# Shaping a nanobody against a thioredoxin-like protein

A methionine sits among the hydrophobic side chains of a largely helical site, bordered by polar and charged residues, on a thioredoxin-like protein from Eubacteriaceae.

Target sequence: MKLEICVGSKCTMFGADHIIQSVEDLQETVLKDMEIAEGFELEVSLVKCNNRCKDEGDVYPKVFIDGEVINNAHSQMVMARILEAARKE

Starting nanobody (VHH): QVQLVETGGGLVQPGGSLRLSCTASGFPSSYDSPTWYRQAPGKQRELVAVIILNYAFTNYTDSVRGRFTISRDNTKNMVYLQMNSLKPEDTAVYYCNVNKSKSWGQGTQVTVSS

Co-folded model of the target and the binder:
Amino acid sequence: MKLEICVGSKCTMFGADHIIQSVEDLQETVLKDMEIAEGFELEVSLVKCNNRCKDEGDVYPKVFIDGEVINNAHSQMVMARILEAARKE
Amino acid sequence: QVQLVETGGGLVQPGGSLRLSCTASGFPSSYDSPTWYRQAPGKQRELVAVIILNYAFTNYTDSVRGRFTISRDNTKNMVYLQMNSLKPEDTAVYYCNVNKSKSWGQGTQVTVSS
Repeated sequence: MKLEICVGSKCTMFGADHIIQSVEDLQETVLKDMEIAEGFELEVSLVKCNNRCKDEGDVYPKVFIDGEVINNAHSQMVMARILEAARKE
Repeated sequence: QVQLVETGGGLVQPGGSLRLSCTASGFPSSYDSPTWYRQAPGKQRELVAVIILNYAFTNYTDSVRGRFTISRDNTKNMVYLQMNSLKPEDTAVYYCNVNKSKSWGQGTQVTVSS
């Protein structure tokens, strides 16, 4: 799973830092202690969202999950997506 | 400082049920993923159940799946663990925690024995 978190000015203003911190905390706690699906890996990177983001409206912050843009992202949604992908079936 | 208070433990026979409750003082956003852990004597603390606020995501360790249900009451800032079909191997001190808290409560003892 590839998670890209936008750290542009607007996204930072609207809470990208909370998302970053929540993902780091998740990696150090629940993901360490949870039973993980075989072959699951999480790649996290910070990106600057310039003109490469052509989404409808200015809804911030943005994250990209395996290349899919998520507008108006918040920590609980991102955490749920990670845990759902990591969950052992 | 976050204060975590677990209640609802007790002695129960195999096949019985208990409902654990967790309250946390010291708000707020650091509690995005309330989690239940347990620790049996001589073993490491293990994750039992996790819930994500606002998206109703839940997950369980395999040994309790289908028997335990984590839930939350946002109006009371309460997190619950409903434990059904209890087995002797469920005997442990149960703890709740949130988001990498280094502070643990006293926990609540659950004992499943004849």

Every structure here is computer-generated, and every effect on binding is predicted from those models, not measured. Numbering runs sequentially along each chain, without an antibody scheme. Edits are always in the binder, and each design is compared with its parent, the best design so far.

## Design 1: Y55->G

Problem: What follows when Y55->G removes a CDR2 ring?

Solution: The design is a far poorer predicted binder. Y55 lies against target H74, Q76, M77 and A80 and hydrogen-bonds to H74. Glycine yields no reliable pose, suggesting that the starting interface depends on this ring.

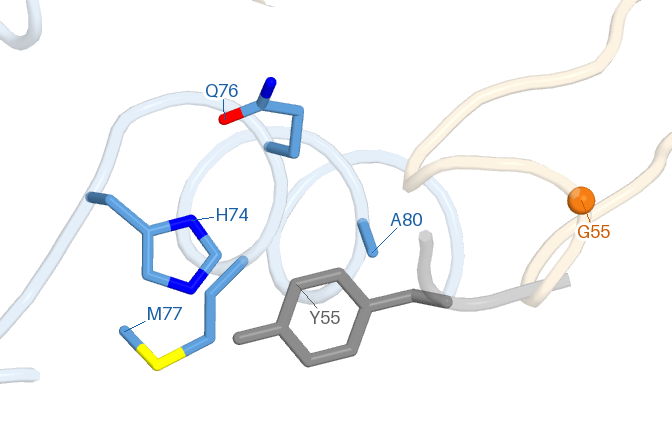
Y55->G on the parent's pose, old side chain gray and new residue orange, with target H74, Q76, M77 and A80 blue. Dashes in these pictures mark polar contacts in a single prediction; the text goes by what most predictions agree on, which may be fewer bonds.

## Design 2: L53->S

Problem: How does L53->S, a small polar replacement in CDR2, fare?

Solution: It is predicted to strengthen binding and is kept. Leucine only grazes target Q76, and serine makes no lasting contact. Shedding a poorly buried hydrophobic group may help.

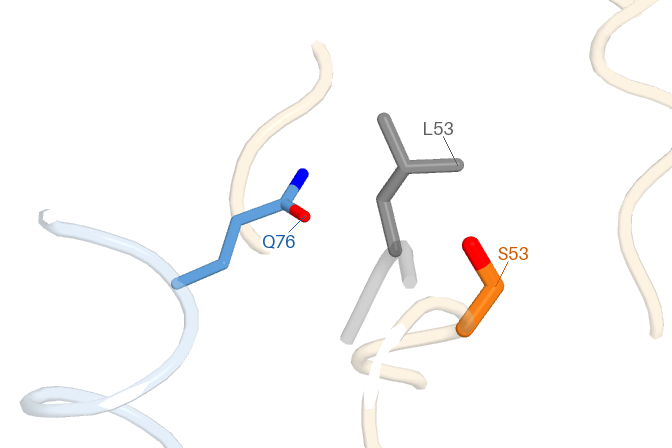
L53->S beside target Q76.

## Design 3: T58->M

Problem: What does lengthening a CDR2 side chain with T58->M do?

Solution: Predicted binding weakens greatly. The backbone of T58 hydrogen-bonds to target R87, whereas the variant cannot be placed confidently. Threonine's branched side chain may support the local backbone shape.

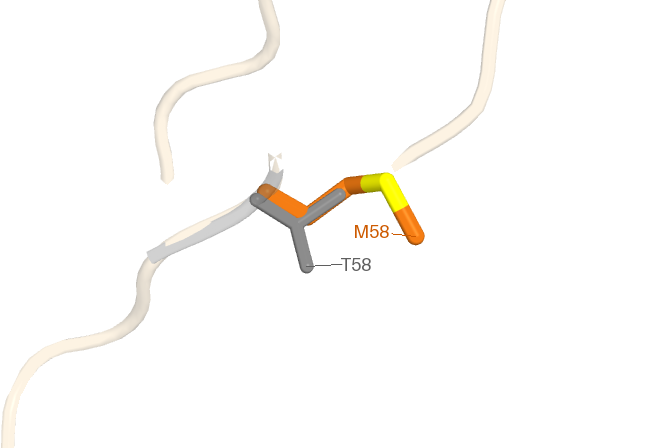
T58->M, with no target residue near enough to draw.

## Design 4: Y31->K

Problem: What happens when Y31->K puts a positive charge in CDR1?

Solution: A much poorer predicted binder results, with no dependable pose. Y31 merely brushes target Q76, so direct contacts do not explain the loss.

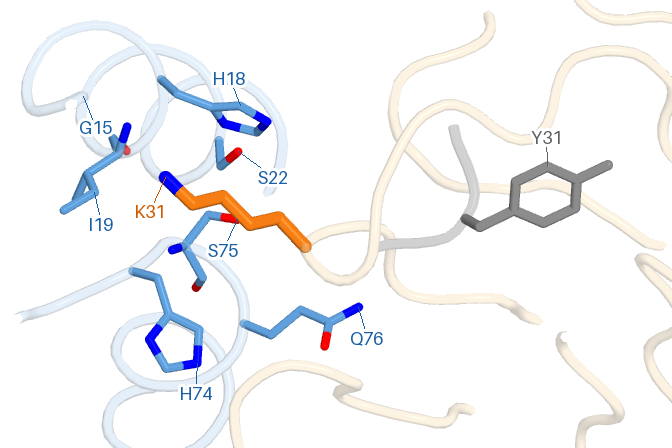
Y31->K on the parent's pose, near target H18, S22, S75 and Q76.

## Design 5: S33->F and S53->T

Problem: How do S33->F in CDR1 and S53->T in CDR2 act together?

Solution: They make a better predicted binder, and both carry forward. S33 scarcely reaches target L26 and V30, while phenylalanine packs against both, plus D25 and M79. T53 skims target Q76. Binder N54 gains a backbone hydrogen bond to target Q76, and binder K100 a salt bridge to target D25. Covering the hydrophobic patch plausibly helps, though neither edit is tested alone.

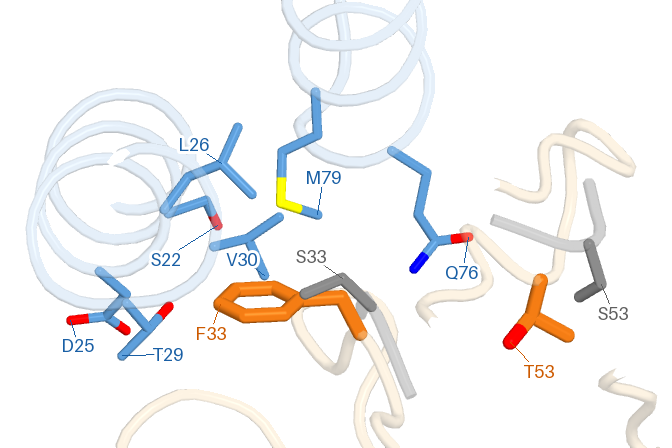
S33->F and S53->T with target D25, L26, V30, Q76 and M79.

## Design 6: P34->M

Problem: What comes of replacing a CDR1 proline through P34->M?

Solution: The edit is predicted to strengthen binding and joins the parent. Neither residue steadily touches the target. Binder D32 gains hydrogen bonds to target H18, S22 and S75, although binder Y31 leaves H18, and backbone bonds to target Q76 disappear. Removing proline's constraint may let the loop resettle.

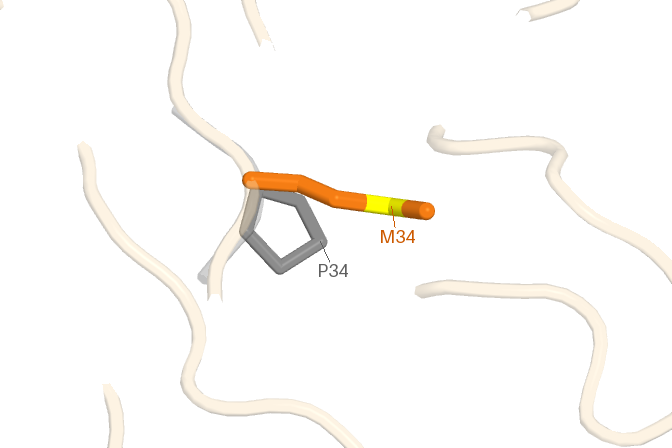
P34->M, with no target residue within drawing range.

## Design 7: D32->L and V50->A

Problem: What is the effect of D32->L in CDR1 with V50->A in CDR2?

Solution: The pair is predicted to weaken binding sharply. Leucine rests on target Q76 and M79 but cannot reproduce aspartate's hydrogen bonds to H18, S22 and S75. Alanine still touches target V30. The lost polar network is a likely cause, but either edit could contribute.

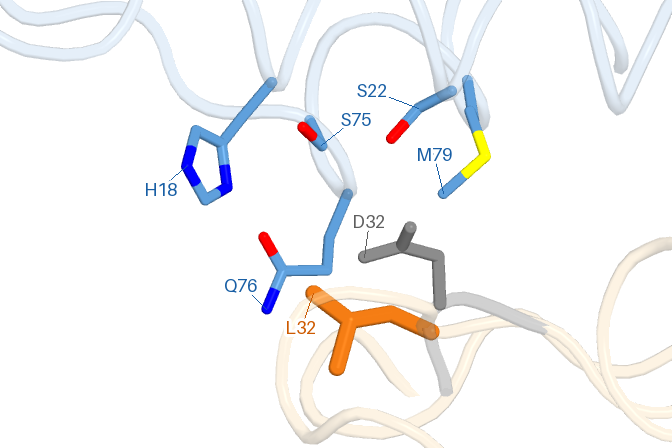
D32->L among target H18, S22, S75, Q76 and M79.

## Design 8: N99->L

Problem: How does CDR3 respond to the hydrophobic edit N99->L?

Solution: This is a far poorer predicted binder. Asparagine lightly touches target D25 and T29. Leucine presses against D25, while binder I52 and Y55 lose some packing. A nonpolar group probably suits this acidic neighbor badly.

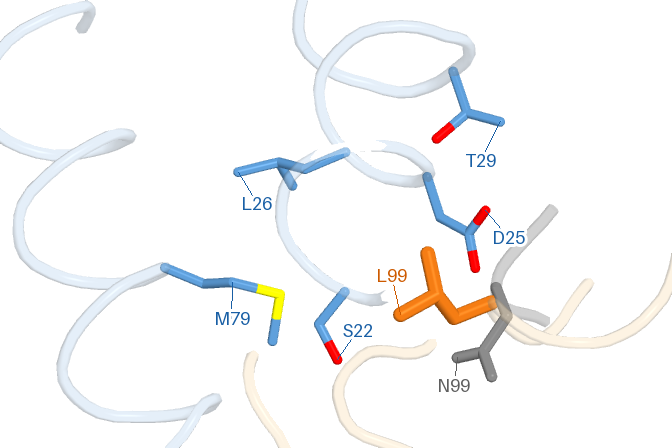
N99->L near target D25, L26 and T29.

## Design 9: F57->Y

Problem: What does the hydroxyl added by F57->Y do in CDR2?

Solution: It is predicted to weaken binding. Both rings contact target L83 and E84. Tyrosine adds target A80 and a hydrogen bond to the L83 backbone, but both it and binder N59 lose target R87. Accommodating the hydroxyl may shift the ring unfavorably.

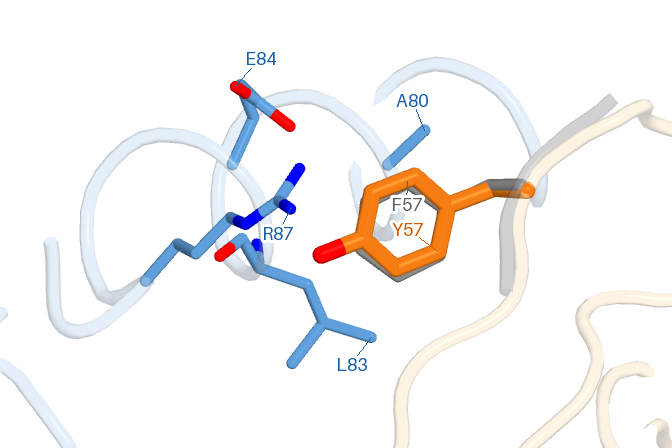
F57->Y with target A80, L83, E84 and R87.

## Design 10: V50->Y and F57->L

Problem: What if V50->Y adds one CDR2 ring while F57->L removes another?

Solution: Predicted binding is about unchanged, so the parent stays. Tyrosine extends from target V30 to target M34 and L83, while leucine trades target R87 for A80. Gains and losses may cancel.

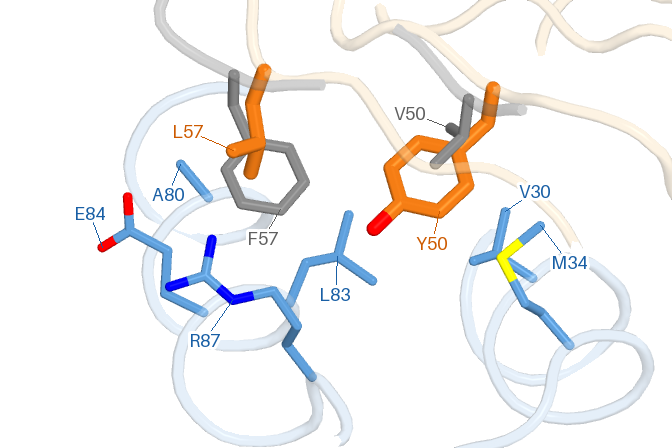
V50->Y and F57->L with target V30, M34, A80, L83 and R87.

## Design 11: F33->Y and F57->Y

Problem: How do hydroxyls in CDR1 and CDR2, from F33->Y and F57->Y, fare?

Solution: They give a poorer predicted binder. Y33 keeps the hydrophobic contacts and hydrogen-bonds to target T29 but leaves D25. Y57 again loses target R87. Since F57->Y is unfavorable alone, the effect of F33->Y remains unclear.

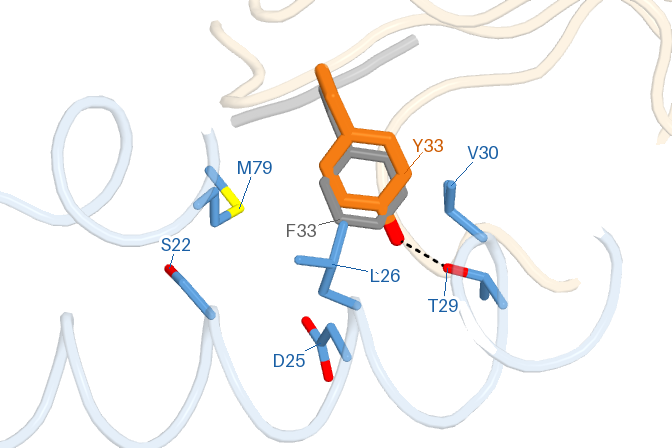
F33->Y beside target D25, L26, T29, V30 and M79.

## Design 12: F33->H and I52->R

Problem: What results from F33->H in CDR1 with I52->R in CDR2?

Solution: Binding is predicted to weaken greatly, and no trustworthy pose emerges. In the parent, F33 and I52 meet at target M79 and between them cover L26, V30 and A80. Burying polar or charged groups there is probably costly, though the edits cannot be separated.

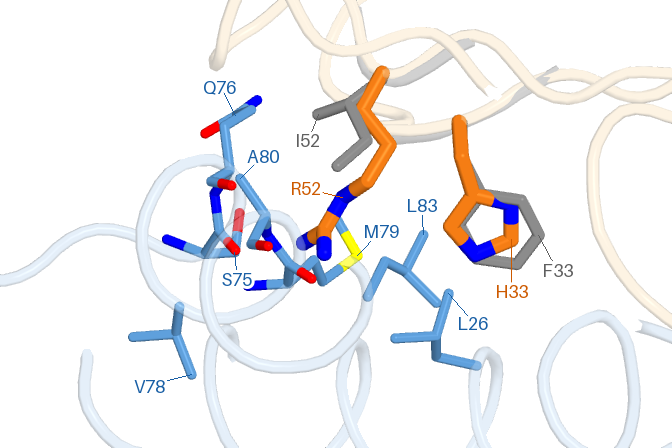
F33->H and I52->R on the parent's pose, near target L26, Q76, M79 and A80.

## Design 13: T53->S and K100->S

Problem: What do two serines, T53->S in CDR2 and K100->S in CDR3, do?

Solution: They leave predicted binding much the same and are not kept. S53 hydrogen-bonds to target Q76. S100 gives up lysine's salt bridge with target E28 but hydrogen-bonds to D25, while binder Y55 loses packing. The new bonds may offset these losses.

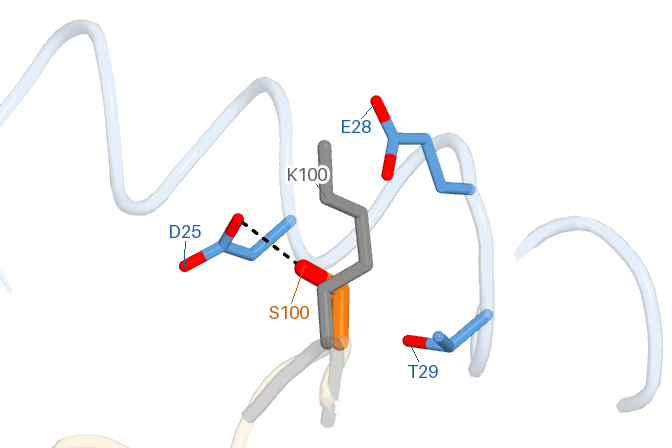
K100->S with target D25, E28 and T29.

## Design 14: Y55->G

Problem: How does Y55->G in CDR2 behave in the current parent?

Solution: Predicted binding hardly changes, and the parent keeps tyrosine. The ring's contacts with target H74, Q76, M77 and A80 vanish, while binder D32 and N54 gain contacts with target Q76. The edits adopted since design 1 apparently reduce dependence on this ring.

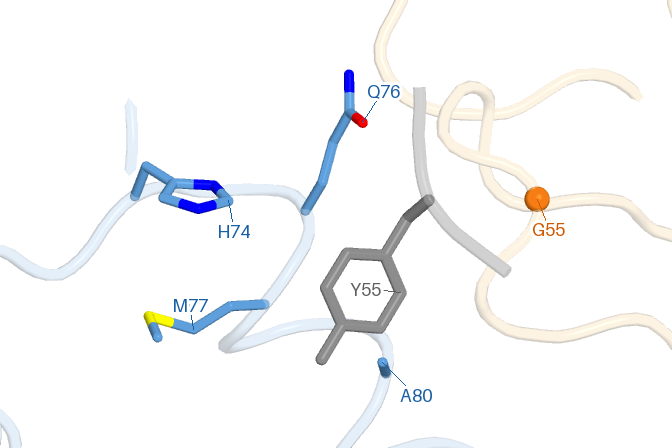
Y55->G beside target H74, Q76, M77 and A80.

## Design 15: I52->L

Problem: What does moving a CDR2 side-chain branch with I52->L change?

Solution: The design is a comparable predicted binder and is set aside. Leucine retains target M79 and A80 and exchanges Q76 for L83. Binder D32 and T53 gain hydrogen bonds to target Q76, while D32 loses its bond to target S75. Similar size and chemistry may explain the tie.

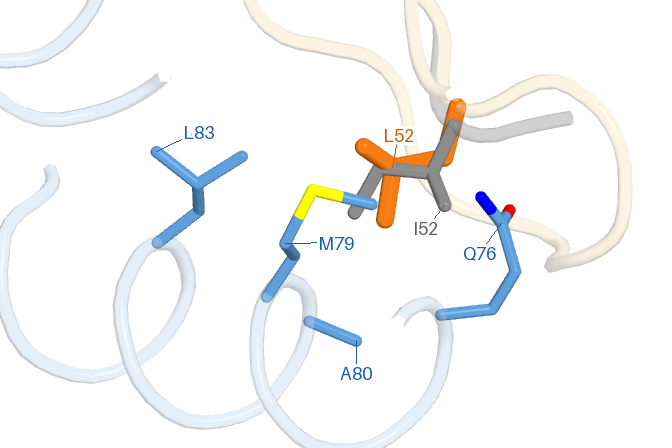
I52->L with target Q76, M79, A80 and L83.

## Design 16: I52->T

Problem: How does the smaller, more polar replacement I52->T fare in CDR2?

Solution: It is a better predicted binder and becomes the parent. Threonine contacts target A80 and L83, leaving Q76 and M79. Binder Y31 and D32 gain hydrogen bonds to target Q76, although binder F33 loses target V30 and framework Y37 loses target D33. Less bulk may let CDR1 settle closer to that glutamine.

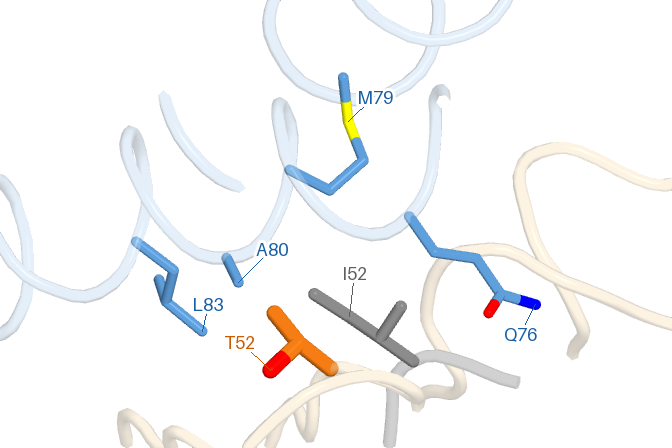
I52->T with target Q76, M79, A80 and L83.

## Design 17: F57->W and N59->T

Problem: What follows from combining F57->W and N59->T in CDR2?

Solution: The combination is predicted to weaken binding. Tryptophan keeps target A80, L83 and E84 but loses R87. N59 touches target M34 and R87 and hydrogen-bonds to the E35 and K88 backbones, whereas threonine only grazes R87. Either loss could matter.

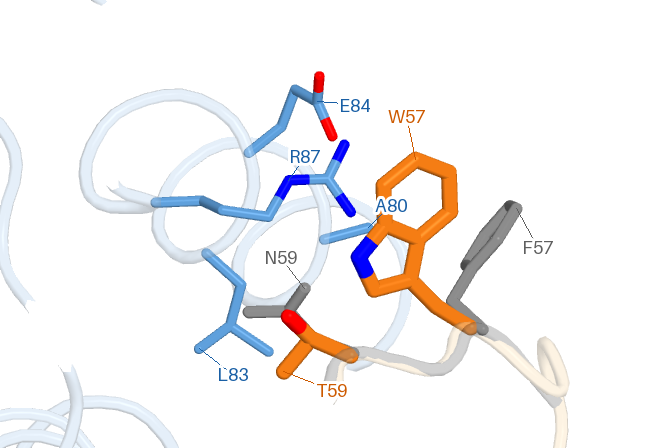
F57->W and N59->T near target A80, L83, E84 and R87, with the parent laid onto the new pose.

## Design 18: V50->P

Problem: What happens when V50->P places proline in CDR2?

Solution: The result is a far poorer predicted binder. Proline retains target V30 and M34 but loses L83. Binder F33 and T52 also lose target M79 and A80, respectively. Proline may distort the strand supporting this surface.

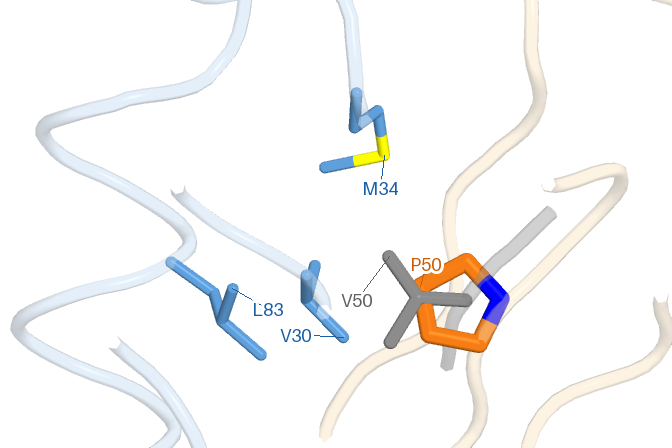
V50->P with target V30, M34 and L83.

## The resulting nanobody

Design 16 is the best overall, a far better predicted binder than the start, with a confidently modeled interface. Its net edits are S33->F, P34->M, I52->T and L53->T.

Final sequence: QVQLVETGGGLVQPGGSLRLSCTASGFPSSYDFMTWYRQAPGKQRELVAVITTNYAFTNYTDSVRGRFTISRDNTKNMVYLQMNSLKPEDTAVYYCNVNKSKSWGQGTQVTVSS

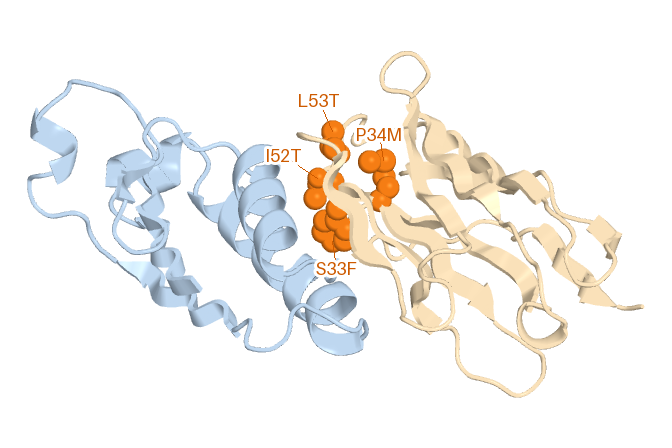
The final complex, target pale blue and binder pale orange, with side chains that differ from the start as orange spheres.

## What this target wants

The predictions favor a hydrophobic center: binder F33 against target L26 and M79, binder V50 against target V30, M34 and L83, and binder F57 along target A80, L83, E84 and R87. Beside these, binder position 52 prefers compact threonine, and methionine at binder position 34 seems to help indirectly.

Polar groups suit the rim. Binder D32 hydrogen-bonds to target H18, S22 and S75, while binder T58 and N59 engage the target loops at E35, R87 and K88. Binder K100 pairs with target E28 but, like binder Y55, appears replaceable in a later parent.

The predictions disfavor lysine at binder position 31, proline at 50, tyrosine at 57, methionine at 58 and leucine at 99. Paired edits also caution, less firmly, against removing the aspartate at 32, placing a charge at 52, or combining tryptophan at 57 with threonine at 59.